A nanobody against a lipoyl-binding domain

The surface covered by this nanobody is a patch of strands and adjoining loops, where exposed prolines, a phenylalanine and a valine lie among acidic side chains. It belongs to a lipoyl-binding domain-containing protein from unclassified Candidatus Bipolaricaulota.

Target sequence: MKERKDILLPDLGEVEEVTVVGWLKRVGDLVAEGDDLVEVETEKTTFVVPAPASGRIERIAVEKGDKVRIGGLLGEIAID

Starting nanobody: QVQLQESGGGLVQAGGSLRLSCAASGTIVSILYIGWYRQAPGKERELVAGITRGGRTNYADSVKSRFTISRDNAKNTVYLQMNSLKPEDTAVYYCAALDYALARFGYWGQGTQVTVSS

Folding the sequences together gives this model.
Amino acid sequence: MKERKDILLPDLGEVEEVTVVGWLKRVGDLVAEGDDLVEVETEKTTFVVPAPASGRIERIAVEKGDKVRIGGLLGEIAID
Amino acid sequence: QVQLQESGGGLVQAGGSLRLSCAASGTIVSILYIGWYRQAPGKERELVAGITRGGRTNYADSVKSRFTISRDNAKNTVYLQMNSLKPEDTAVYYCAALDYALARFGYWGQGTQVTVSS
């Protein structure tokens, strides 16, 4: 049975919500821990969310233009 | 467990430069993102610059082209090169490391004061 790791929006300290700029990976892509996954933006800056674990992108739950609150689900990684 | 120590702050004239250092102790492999924050008196703390383990950087609009973040894994140190400093850059600067288990910045340094005189 495969394990999964949620890709969550981390608390950036100054905002409660971000807008998704775009994904740098696609469903099915292999990623290493720390790889750039998705760019999000606030009124002041952008932030690239890193992969929390190595694995395969199994699900993308948000797309460009979506609003996401801190701790919100961005996607899922399947871990072998 | 990560411990962070900032250094390199001080008093500088407008237009000058400073290089801040953030030395990390402990296992740096678990640190996926390190950011520099600053807080001026009476203002909220703001993210100034950040760097991922893979080297991708981000900057606040107010410091783009003037500040450069970099990472030296051999020394377990992250740097913030601050050029063309302005009085509005005056603040306490903190480095912070993302704790993905908590989905927040869970490791913070003590802060280093940067004061830019006009």

However plausible they seem, the structures and binding effects described here are computed, not measured. Numbering runs sequentially along each chain and follows no antibody scheme. Each mutant carries one or more replacements in the binder and is compared with the reference, the best design up to that point.

At the outset, binder CDR1 lies against target E33, G34, F47 and P50. CDR2 reaches from target L24, E33 and D36 to T45, T46 and V48, while CDR3 covers target P10, D11, P50 and P52. Framework residues Y37 and D61 hydrogen-bond to the target backbone at L12 and K44, respectively.

The first mutant, Y59W, leaves predicted affinity about the same. This CDR2 residue bonds to target T45 through its backbone, which tryptophan can do as well as tyrosine. Binder Y100 gains a hydrogen bond to the backbone of target L8, but the starting design remains the reference.

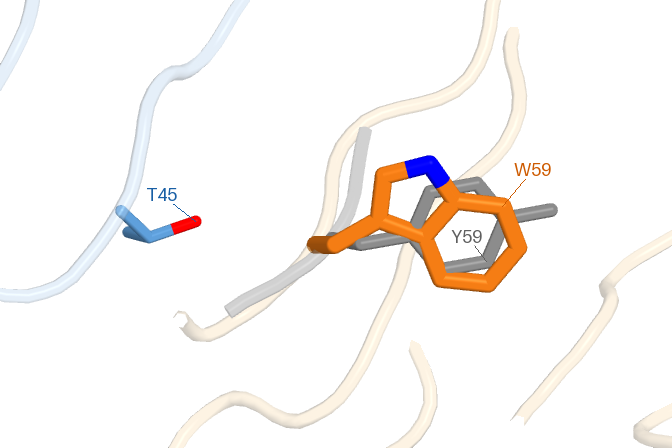
Y59W beside target T45, with the old side chain in gray, the new one in orange and the target in blue. Dashes in these pictures mark polar contacts in a single prediction; the text counts only contacts that most of the models share.

Y59F with R104N also makes little difference to predicted binding. In the reference, these positions meet target T45 and D11. The mutant cannot be placed reliably, so the fate of those contacts is unknown, and neither replacement is kept.

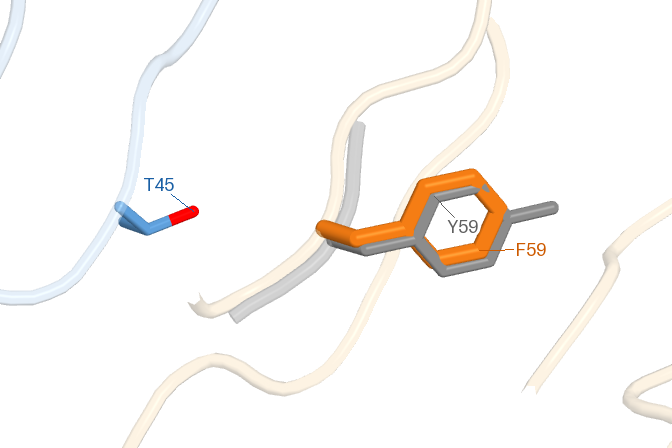
Y59F near target T45.

R104K alone is computed to be neutral and is set aside. The CDR3 arginine rests against target D11, whereas lysine keeps the positive charge but only grazes it. Close contact here appears dispensable.

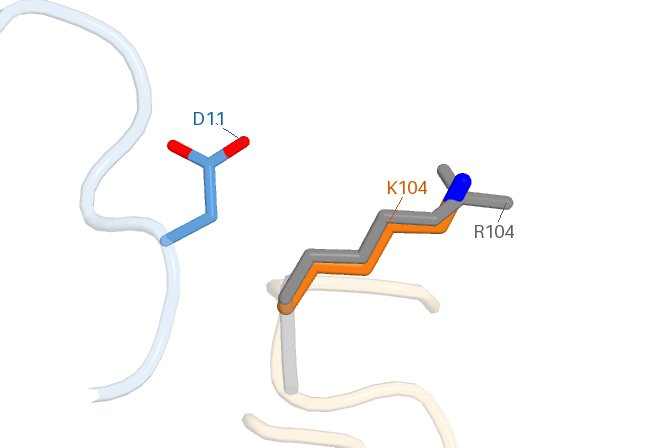
R104K near target D11.

Combining T52R with L98T lowers predicted affinity. In the reference, binder T52 in CDR2 lightly brushes target D36 and V48, and binder L98 in CDR3 lies on target P10. With no dependable model of the mutant, crowding by arginine and loss of nonpolar contact are both only possible explanations.

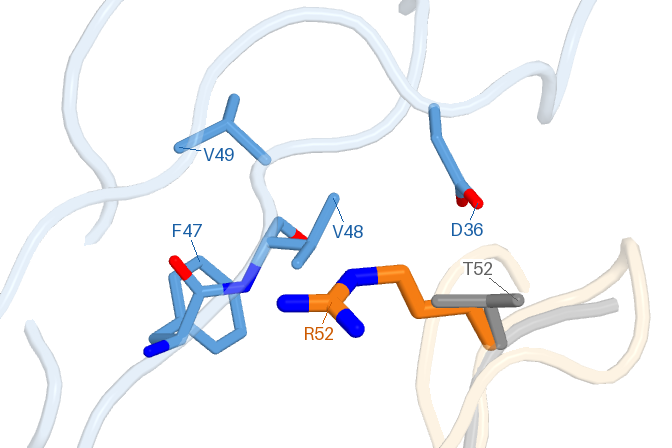
T52R, overlaid on the earlier design's pose, with target D36, F47, V48 and V49.

G54R with Y100L is expected to help. The CDR2 glycine has no steady partner, while arginine reaches target D35 and forms a salt bridge. In CDR3, leucine gives up the tyrosine's hydrogen bond to the backbone of target P50, but stays against P50 and P52 and adds target E33. Binder L32 loses its contact with P50. The new charge pair is an attractive explanation, although neither replacement is tested alone. This mutant becomes the reference.

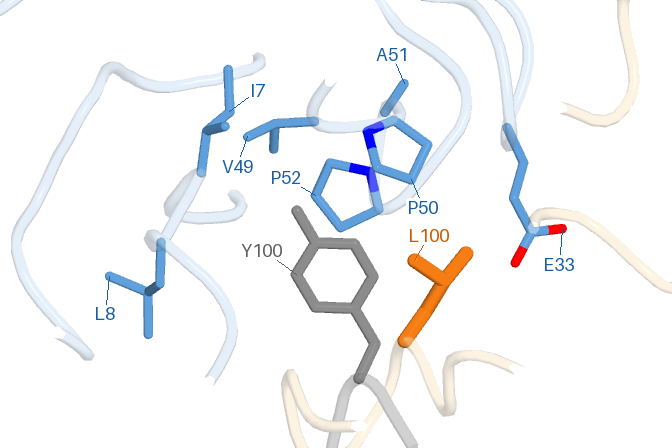
Y100L among target residues including E33, P50 and P52.

With T52I and A103V, predicted binding is much weaker. Binder T52 now fits against target D36 and V48 and hydrogen-bonds to D36. Binder A103 touches target P10 and shares a backbone hydrogen bond with target D11. Extra bulk could disturb either site, but the mutant's placement is too uncertain to tell.

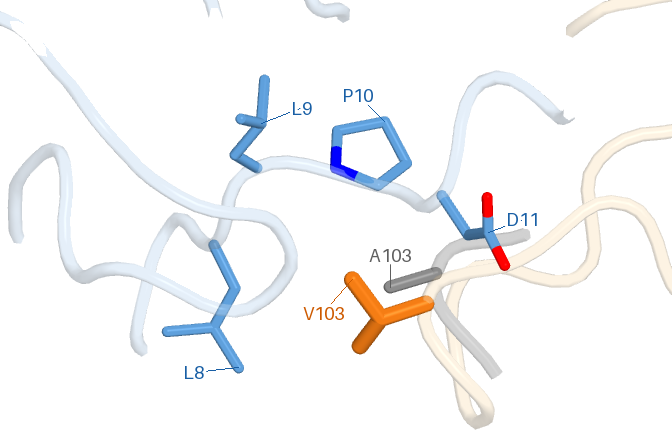
A103V beside target L8, L9, P10 and D11.

The pair Y59H and L98D is computed to be strongly unfavorable. No trustworthy complex emerges, but in the reference binder L98 covers target P10 and P50, nonpolar rings that would offer little compensation for burying a carboxylate. Because position 59 bonds to target T45 through its backbone and tolerates other aromatics, aspartate is the likelier cause, though this is unproven.

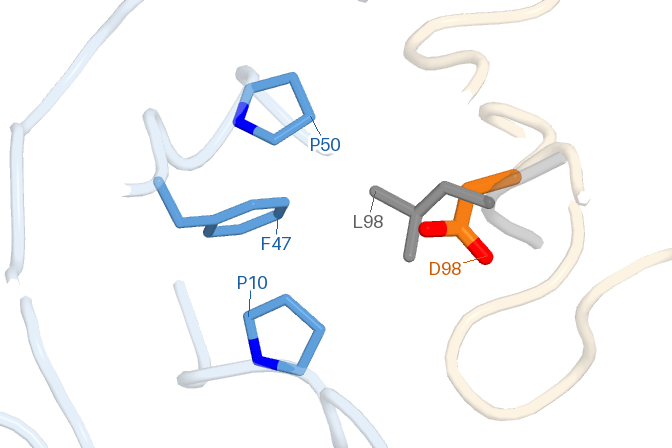
L98D, overlaid on the earlier design's pose, with target P10, F47 and P50.

R56N together with F105K is expected to hurt considerably. Binder R56 stretches across target L24, D36 and V48, and binder F105 sits at the fringe of target D11, L12 and F47. Asparagine may be too short, and lysine may suit a partly nonpolar site poorly, but the new contacts cannot be established.

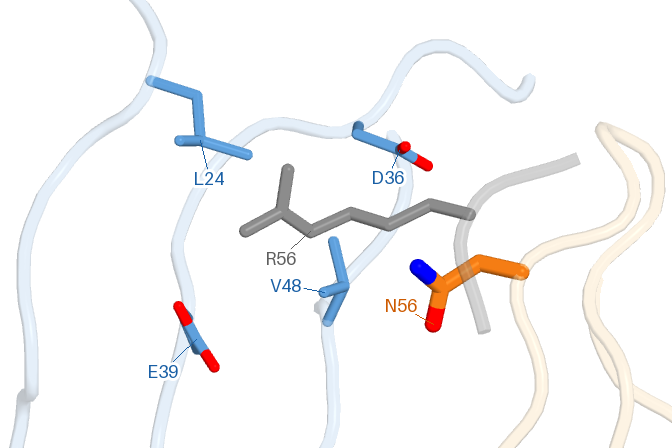
R56N with target L24, D36, E39 and V48.

For T52R with R56Q, predicted affinity is far lower. Both original side chains lean on target D36 and V48. The mutant has no well-defined binding position, but the result suggests that an arginine at 52 cannot stand in for the one at 56, even though net charge is preserved.

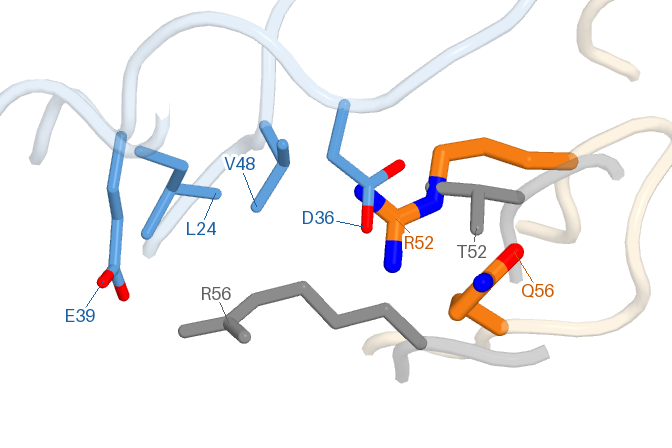
T52R and R56Q with target L24, D36, E39 and V48.

T52W by itself makes predicted binding much weaker. Tryptophan removes the hydroxyl that bonds to target D36 and puts a large ring system where threonine fits against target V48. The resulting geometry is uncertain, but a lack of room would also fit the mutants carrying arginine or isoleucine here.

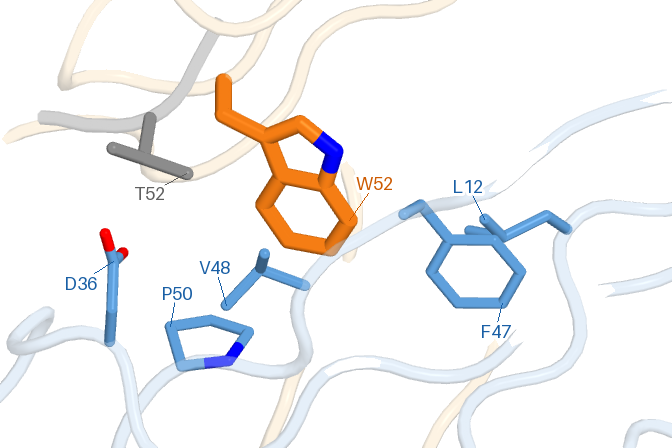
T52W with target L12, D36, F47, V48 and P50.

R53P is computed to be strongly favorable. The CDR2 arginine only skims target E33 and G34, whereas proline settles against G34. Binder L32 loses contact with target E33, and binder N58 loses its hydrogen bond to the backbone of target T46, so contacts alone hardly explain so large a gain. Proline may hold the loop in a suitable shape. It joins R54 and L100 in the new reference.

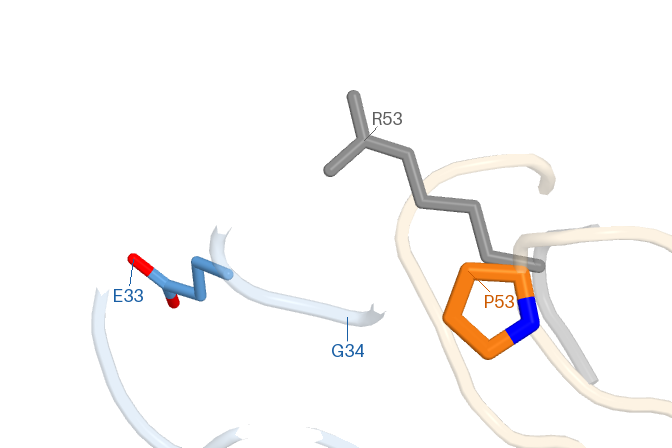
R53P beside target E33 and G34.

After Y33R, predicted affinity is far lower. The CDR1 tyrosine lies against target F47, and arginine keeps that contact while reaching target P50. Binder N58 regains its bond to target T46, but binder R56 loses a salt bridge that it makes to target E39 in the reference. A charge may be a poor substitute for an aromatic ring on this nonpolar patch.

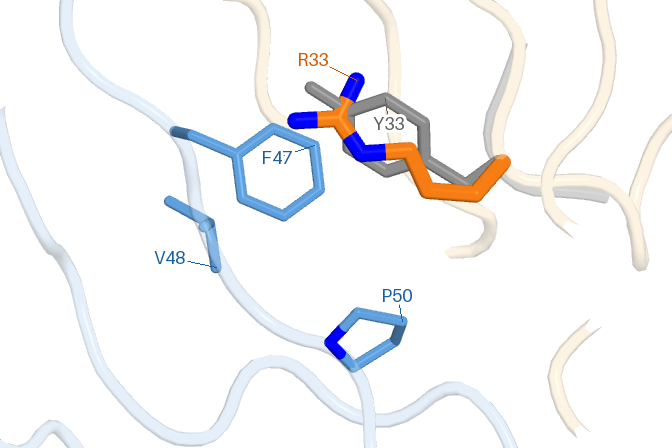
Y33R with target F47, V48 and P50.

T52I paired with Y59W is expected to hurt greatly. The mutant's contacts cannot be assigned with confidence, but isoleucine lacks the hydroxyl that bonds to target D36 and needs more space beside target V48. Since Y59W alone is neutral in the starting design and keeps its bond to target T45 there, suspicion falls on isoleucine.

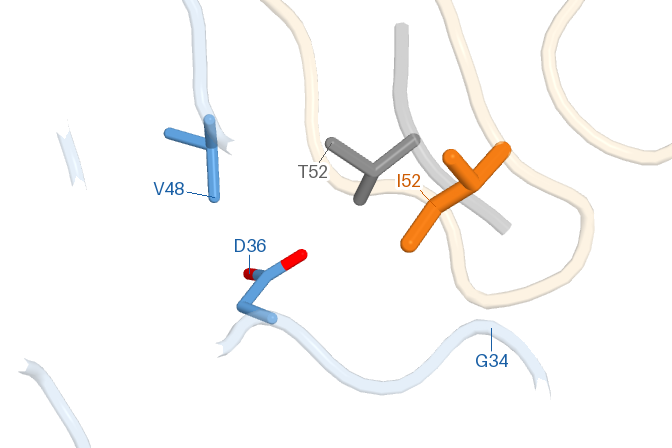
T52I with target G34, D36 and V48.

Y33L with R54N gives much weaker predicted binding. Leucine touches target F47 and P50, as arginine does at this position, and is likewise not aromatic. Asparagine keeps contact with target D36 but loses the salt bridge to D35 and the hydrogen bond to the backbone of target E33. Binder R56 also shifts its salt bridge from target E39 to D36. Either replacement, or both, could be responsible.

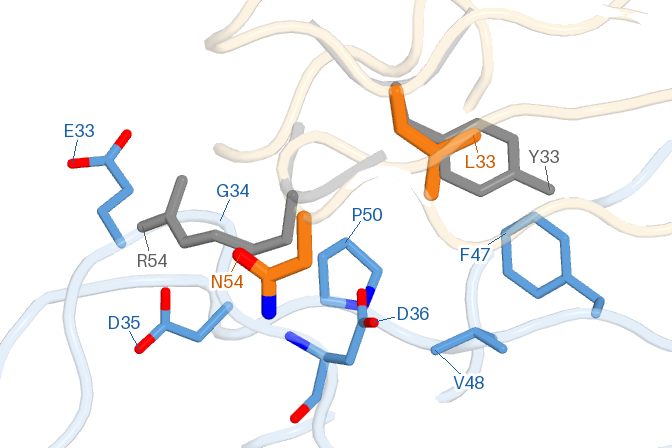
R54N and Y33L with target residues including E33, D35, D36, F47 and P50.

I31R with T52A raises predicted affinity. Binder position 31 has no steady target contact before or after, and alanine loses the hydrogen bond to target D36, retaining only faint contact with it and V48. Binder R54 trades contact with target D36 for G34, and binder A103 loses contact with target P10. These changes do not readily explain the gain, though added positive charge may attract the acidic target from a distance. Both replacements enter the reference.

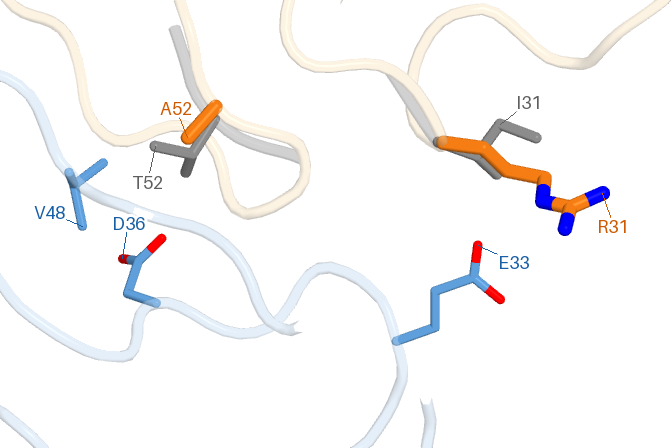
T52A and I31R with target E33, D36 and V48.

A52T with R104K leaves predicted binding essentially unchanged, and the reference stands. Threonine recovers its hydrogen bond to target D36 and its fit against D36 and V48, while lysine, like arginine, stays at the margin of target D11. This suggests that the bond adds little, and hints that R31 contributes to the preceding gain.

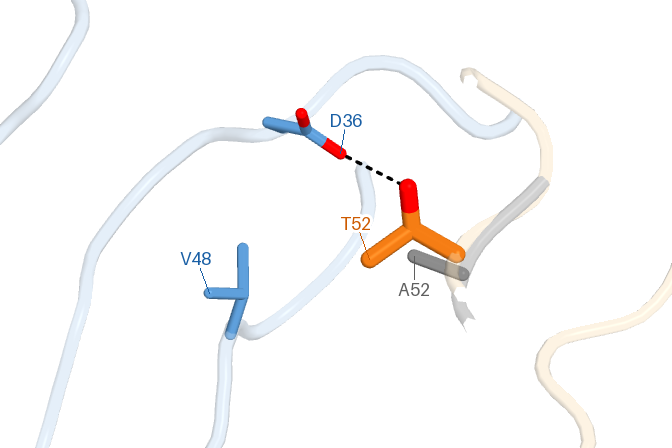
A52T beside target D36 and V48.

The best design overall carries I31R, T52A, R53P, G54R and Y100L. Its predicted binding is much stronger than that of the starting nanobody, and its interface is modelled with confidence.

Final sequence: QVQLQESGGGLVQAGGSLRLSCAASGTIVSRLYIGWYRQAPGKERELVAGIAPRGRTNYADSVKSRFTISRDNAKNTVYLQMNSLKPEDTAVYYCAALDLALARFGYWGQGTQVTVSS

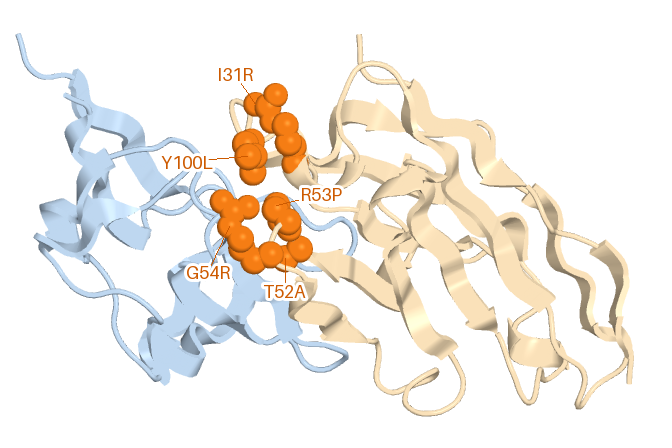
The whole final complex, with the target in pale blue, the binder in pale orange and side chains that differ from the start as orange spheres.

Against this target, the predictions favor a CDR2 with a small residue at 52, either alanine or threonine, and proline at 53 against target G34, the clearest benefit from a single replacement. They also favor arginines at 54 and 56, which pair with target D35 and E39, and possibly another at 31 in CDR1, although this evidence comes from paired replacements. The nonpolar surface is best served in these models by aromatic binder Y33 and F105 on target F47, binder L98 on target P10 and P50, and binder L100 beside P50.

Binder Y37, N58, Y59, D61 and A103 complete the interface with hydrogen bonds involving backbone atoms, and positions 59 and 104 accept some variation. The predictions argue against side chains larger than threonine at 52 and against losing the aromatic ring at 33. More tentatively, they discourage shortening the arginines at 54 and 56, enlarging A103, or placing polar or charged side chains at 98 and 105.